Scientist: The target is a catechol 2,3-dioxygenase-like lactoylglutathione lyase family enzyme from bacteria.

Target sequence: MIDHIGLTVADYARSRDFYARALEPLGYRMVMEVTLEETGGHYQGAGFGDRKPYFWIGSGGDGKAPTTPMHVAFVAQRRAAVDAFHAAALAAGARDNGAPGLRPEYHADYYGAFVIDPDGHNIEAVCHLPEDASR

Starting minibinder sequence: SLEALQEALLQYELRVDFFTNMIPELVARTAASGEGGEEAAADWSKVAKMRIKEYTAKVKDLRKQVKAAQ

Predicted structure:
């Protein structure tokens, strides 16, 4: 039960547009955007989720490098959403890091796909449901 | 419409939450960022306080409008 997570990104506009496209098949939307104007030039950010922003990307005026590469996995309710996430992320410029498929080394129904985002993060979508329940 | 008022209310509530709860860490990062960081952090804190006041007033007003429209 993580309430939210935030990443500092190198290129805000690129990462905002990337995640808007990549997460859309998973049912995430950009719930809010915080602008440089609102913050007096100190920060801009986008929060993705359903009614609440659970996943944030942002860029601030501190001059610091992007968040050190990390792994984030999003739950998908259907295997088709995992497939669509992977296709959308690649079309948005991600690097392939694991095509959609079963990962039985985790468990029998583990169906996941992986991409590398613009800042080097390993982004995953995973469906845990059996194939017939996930159709 | 009630739906439009409810969406506007949500957006301002999310902004109050952002400036109240996410800003302290972001301001701390700004303060630690080298030359001029403490001055930039003080300015950022001042902007955050101003936005909290502004958006809280919007939330209060929109809650009244939502109640009146129900």

Colleague: All structures and binding effects here are computed predictions, not measurements.

Scientist: Binder Arg29, on helix 1, hydrogen-bonds to target Thr8. Where does the R29Q variant stand relative to the starting design, our reference?

Colleague: Level with it in predicted binding, so the reference stays. Gln29 only grazes target Lys64, and binder Leu14 loses contact with target Pro53. The bond to Thr8 appears dispensable.

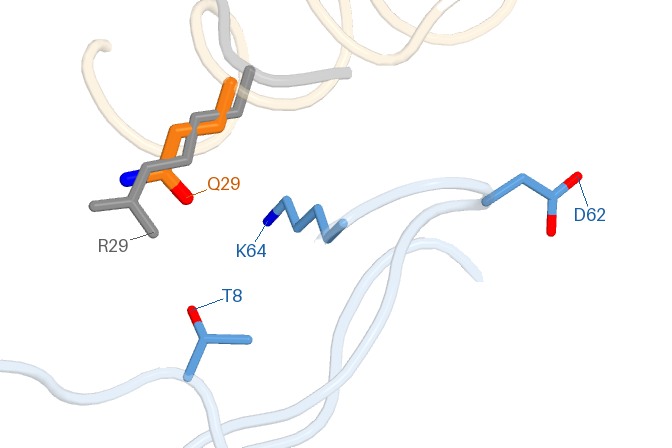
R29Q with target Thr8, Asp62 and Lys64; close-ups show the old side chain in gray, the new one in orange and target residues in blue. Dashes in these pictures mark polar contacts in a single prediction; only those that persist from model to model count as bonds in the text.

Scientist: On helix 2, binder Tyr55 hydrogen-bonds to target Glu38. Is Y55F likely to hurt the interaction?

Colleague: No, it is predicted to stay about the same, and Tyr55 is kept. Lacking the hydroxyl, Phe55 hardly meets Glu38, while binder Val47 gains contact with target Gly40. The lost bond may be minor, or offset by that packing.

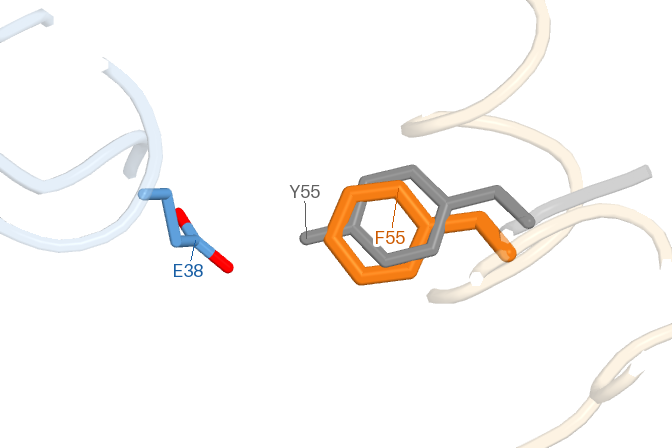
Y55F beside target Glu38.

Scientist: Binder Trp44, on helix 2, rests against target Thr39, His42 and Tyr43. Describe how the W44F variant binds compared with the reference.

Colleague: It is predicted to bind more tightly and becomes the reference. Phe44 keeps the same partners, binder Val47 reaches target Gly40, and binder Arg51 adds a hydrogen bond to the backbone of target Glu37. The smaller ring may let helix 2 settle more snugly.

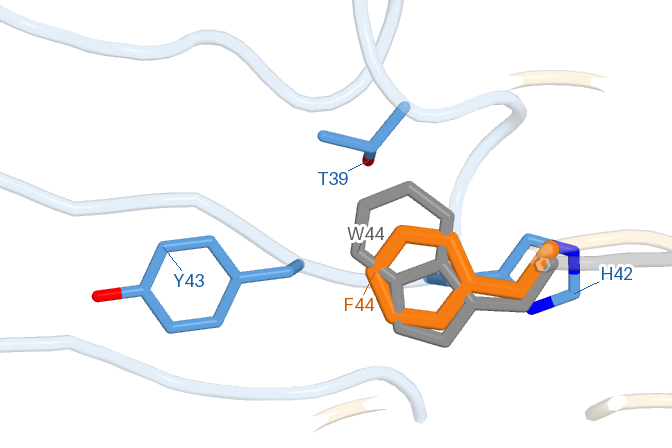
W44F with target Thr39, His42 and Tyr43.

Scientist: F44N replaces that binder ring, next to target Thr39, His42 and Tyr43, with an amide. Where does this variant stand?

Colleague: Behind the reference in predicted binding. Asn44 holds only His42, and a new hydrogen bond from binder Ser33 to target Lys64 does not make up the difference. A small polar side chain probably cannot span this patch.

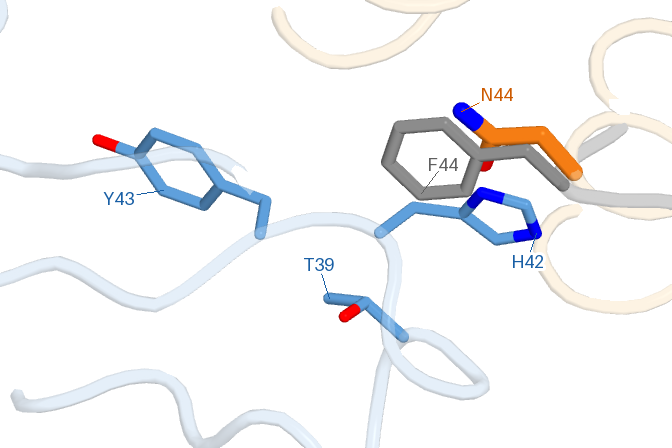
F44N with target Thr39, His42 and Tyr43.

Scientist: Binder Ala40, on helix 2, just brushes target His42. Would A40S hurt the interaction?

Colleague: No, it is expected to remain much the same, so Ala40 stays. The serine hydrogen-bonds to His42, but that may merely replace bonds both groups would otherwise make with water.

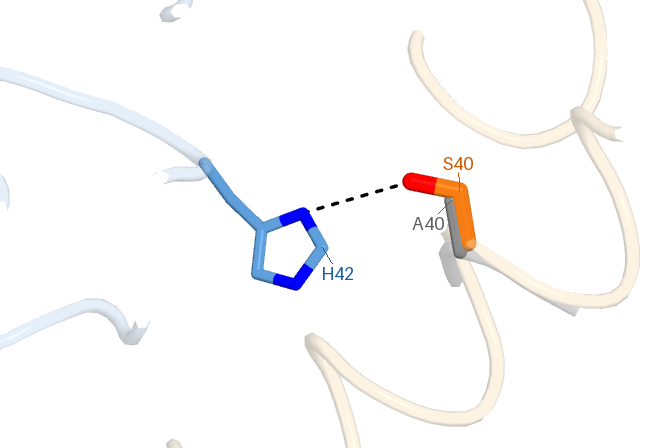
A40S beside target His42.

Scientist: A40N puts a longer polar side chain at that same glancing contact with target His42. How does this variant bind?

Colleague: About as the reference does, by prediction. Binder Asn40 lies against His42, yet extra contact at what seems to be the interface rim brings no clear benefit.

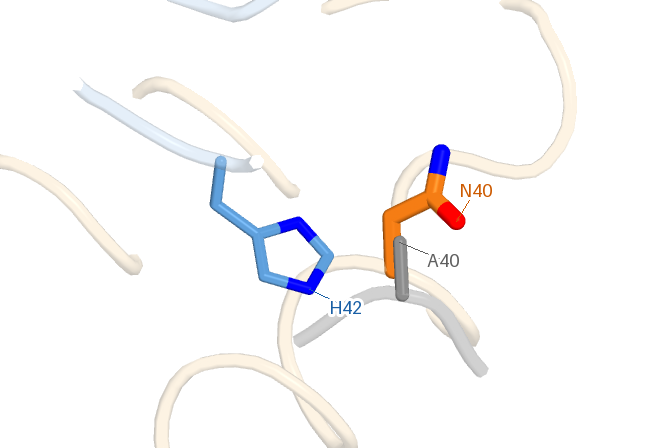
A40N beside target His42.

Scientist: Binder Ile23, on helix 1, has no persistent contact with the target. Where does I23V stand relative to the reference?

Colleague: Ahead in predicted binding, so the reference now carries W44F+I23V. Val23 has no lasting target contact either, and the contacts do not explain the gain.

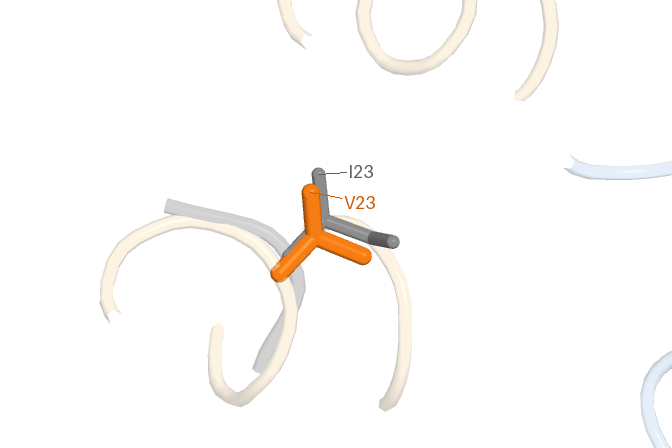
I23V, with no target residue near enough to be drawn.

Scientist: With Val23 in place, binder Phe44 still meets target Thr39, His42 and Tyr43. Is F44N likely to hurt in this background?

Colleague: Yes, and the predicted loss is large this time. Asn44 again keeps only His42, now with a backbone hydrogen bond, while binder Met22 comes away from target His4. Removing the ring may also disturb how helix 1 sits.

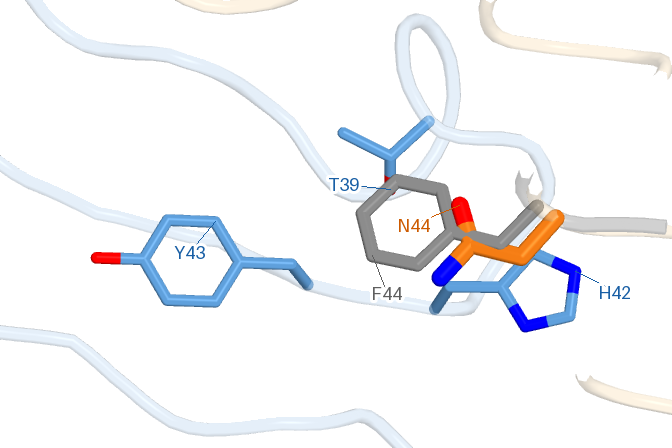
F44N in the Val23 binder, with target Thr39, His42 and Tyr43.

Scientist: Binder Phe18, on helix 1, nestles among target Val34, Tyr43 and Trp56. Describe how the F18Y variant binds.

Colleague: More weakly than the reference, according to the prediction. Tyr18 retains Val34 and Trp56 but loses Tyr43. Its hydroxyl probably suits this largely nonpolar spot poorly and may shift the ring.

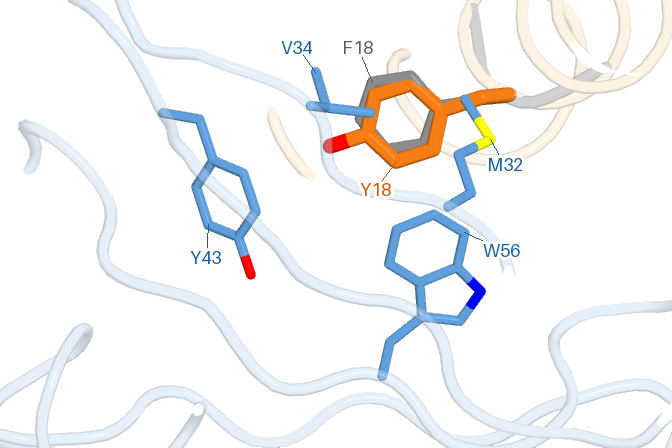
F18Y with target Met32, Val34, Tyr43 and Trp56.

Scientist: F44S puts serine where the binder's ring meets target Thr39, His42 and Tyr43. Where does that leave binding?

Colleague: Far behind the reference, as modelled. Ser44 touches His42 alone, and binder Met22 loses target His4. Serine is likely too small to cover the surface that the ring buries.

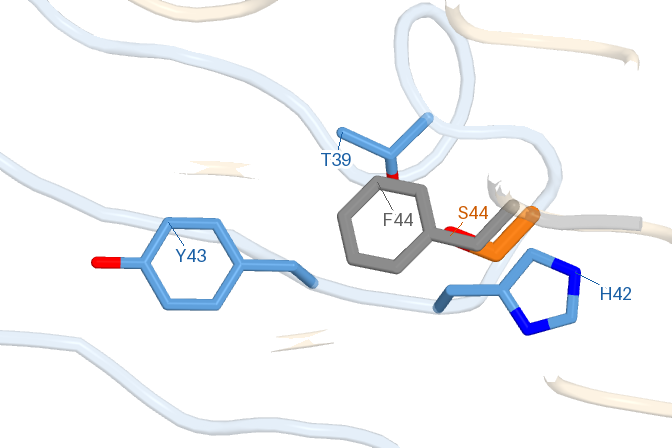
F44S with target Thr39, His42 and Tyr43.

Scientist: Binder Arg15, on helix 1, lies along target Met32, hydrogen-bonds to the backbone of target Glu33 and forms a salt bridge with target Glu38. Is R15W likely to hurt?

Colleague: Yes, weaker binding is predicted. Trp15 contacts target Met32, Val34 and Glu38 but makes neither polar link. Binder Phe18 gains Met32 and binder Arg51 forms a salt bridge with Glu38, yet binder Gln11, Leu14 and Val47 lose their contacts with target Val31, Met32 and Gly40, respectively. Bulk apparently cannot replace arginine's charge and hydrogen bonding.

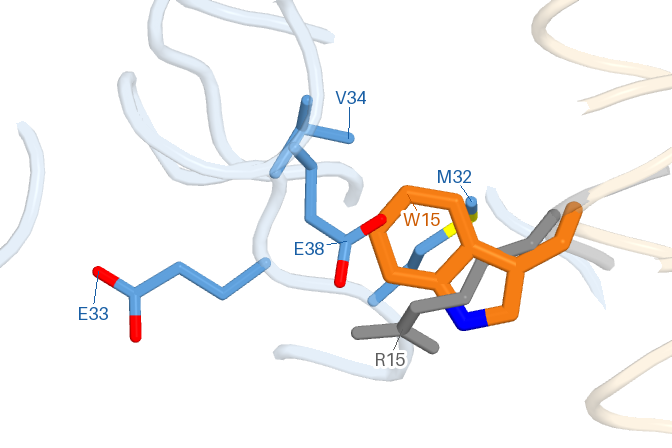
R15W with target Met32, Glu33, Val34 and Glu38.

Scientist: R15I swaps the same arginine, with its links to target Met32, Glu33 and Glu38, for a branched nonpolar residue. How does this variant bind?

Colleague: It is predicted to bind much more weakly than the reference. Ile15 keeps only Met32. Binder Phe18 picks up Met32 as binder Leu14 loses it, and binder Met22 leaves target His4. Both mutations at position 15 suggest that the polar links matter, and here no substitute salt bridge appears.

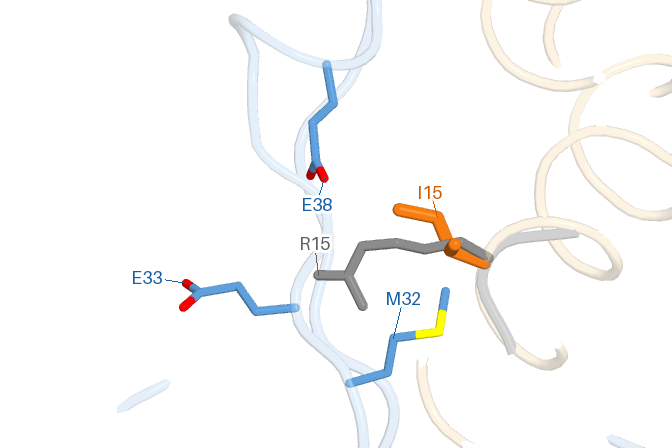
R15I with target Met32, Glu33 and Glu38.

Scientist: Binder Leu10, on helix 1, only skims the target's Arg51. Where does L10D stand?

Colleague: Level with the reference in predicted binding, so it is not adopted. Despite its opposite charge, Asp10 also just skims that arginine, and binder Arg15 loses its packing against target Met32. The charges are probably too loosely paired to help.

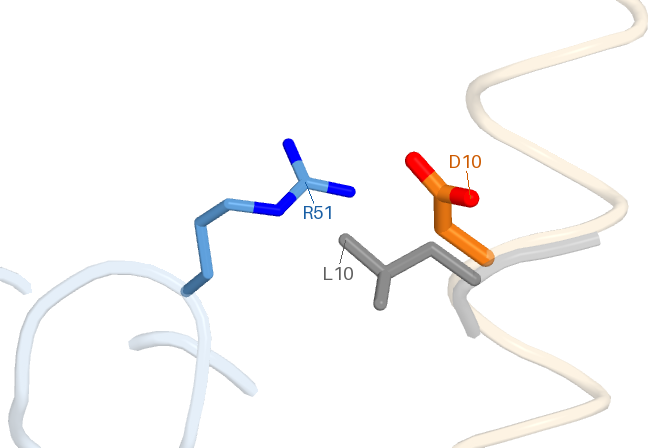
L10D near target Arg51.

Scientist: Binder Leu14, on helix 1, leans on target Met32. Would L14E hurt the interaction?

Colleague: Yes, it is expected to. Glu14 leaves Met32 for target Lys52 and Pro53, without forming a salt bridge to the lysine. The likely cost is trading a nonpolar contact for a partly buried charge.

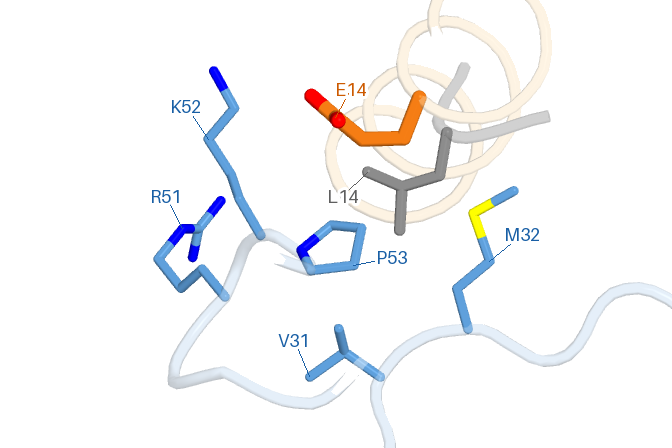
L14E with target Val31, Met32, Arg51, Lys52 and Pro53.

Scientist: Binder Ala40 makes only faint contact with target His42. Describe how the A40R variant binds.

Colleague: Much as the reference does, in the prediction, and alanine stays. Arg40 comes near the similarly charged target Lys64 at no evident cost, perhaps because water screens the charges at this edge.

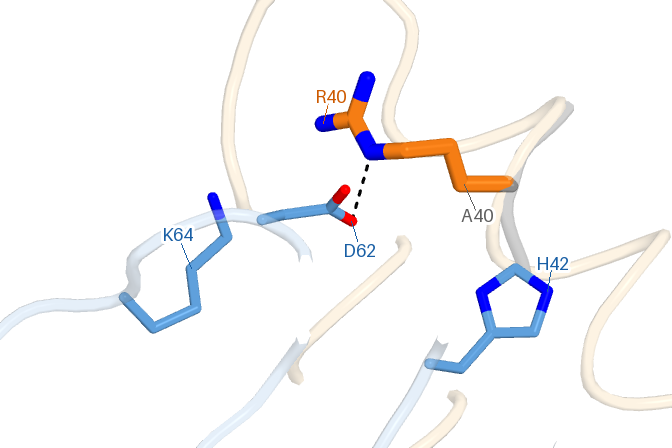
A40R with target His42, Asp62 and Lys64.

Scientist: Binder Leu26, on helix 1, sits against target Tyr43. Where does L26V stand relative to the reference?

Colleague: Behind it in computed binding. Val26 scarcely reaches Tyr43. Since both side chains are nonpolar, leucine's extra length is probably what counts.

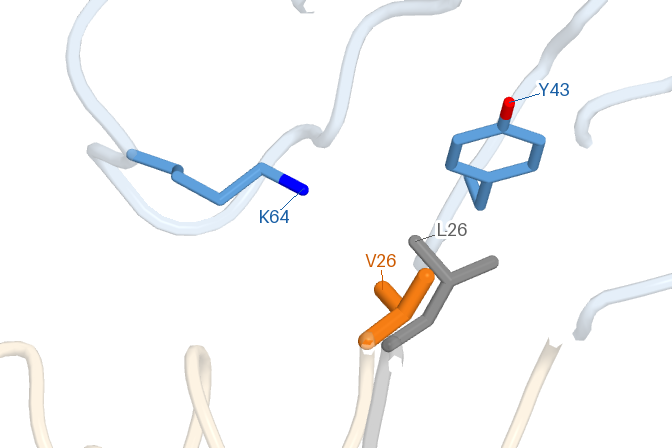
L26V with target Tyr43 and Lys64.

Scientist: F44T places threonine where binder Phe44 contacts target Thr39, His42 and Tyr43. Is that likely to hurt?

Colleague: Yes, the predicted loss is large. Thr44 retains only His42, binder Met22 loses target His4, and binder Arg29 ends up near the positive charge of target Lys64. Like asparagine and serine, threonine seems unable to fill the ring's place, though these variants do not separate size from polarity.

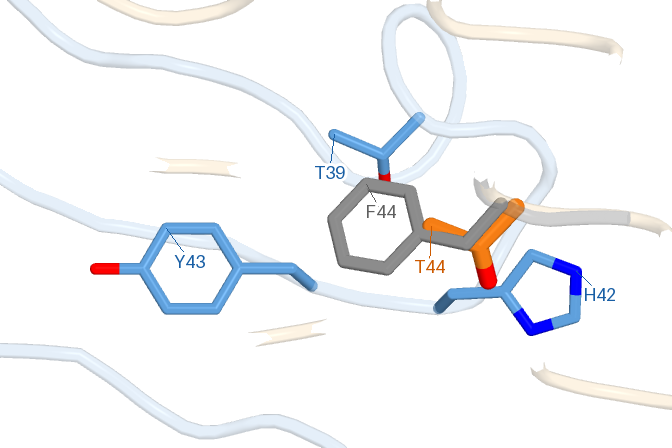
F44T with target Thr39, His42 and Tyr43.

Scientist: Which design is best overall?

Colleague: The W44F+I23V variant, which is predicted to bind far better than the starting design and has a confidently modelled interface.

Final sequence: SLEALQEALLQYELRVDFFTNMVPELVARTAASGEGGEEAAADFSKVAKMRIKEYTAKVKDLRKQVKAAQ

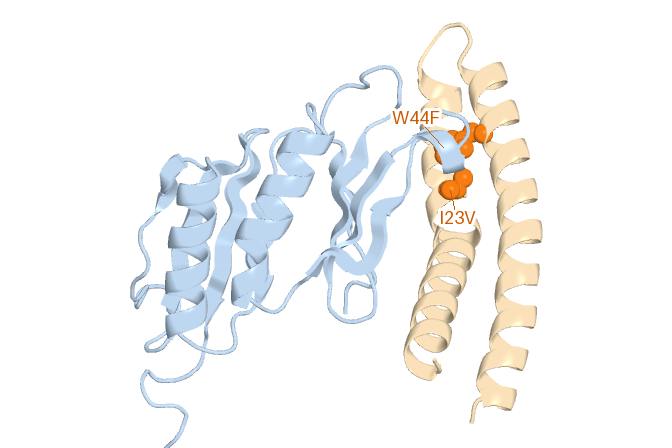
The final complex, with the target in pale blue, the binder in pale orange and the W44F+I23V side chains as orange spheres.

Scientist: What does this target want from a binder?

Colleague: The predictions favor well-fitted nonpolar side chains around target Tyr43. At binder position 44, phenylalanine spans target Thr39, His42 and Tyr43 and does better than tryptophan. Binder Phe18 fits among target Val34, Tyr43 and Trp56, binder Leu26 has the length to reach Tyr43, and binder Leu14 covers target Met32.

They also favor arginine at binder position 15, linking the backbone of target Glu33 with the charge of target Glu38. Valine is preferred to isoleucine at binder position 23, for reasons the contacts leave open. Binder positions 10, 29, 40 and 55 tolerate the mutations tried, so an added or lost hydrogen bond need not change predicted binding.

On the binder, the predictions argue against small polar residues at 44, a hydroxyl on the ring at 18, a shorter side chain at 26, a negative charge at 14 and nonpolar replacements for Arg15.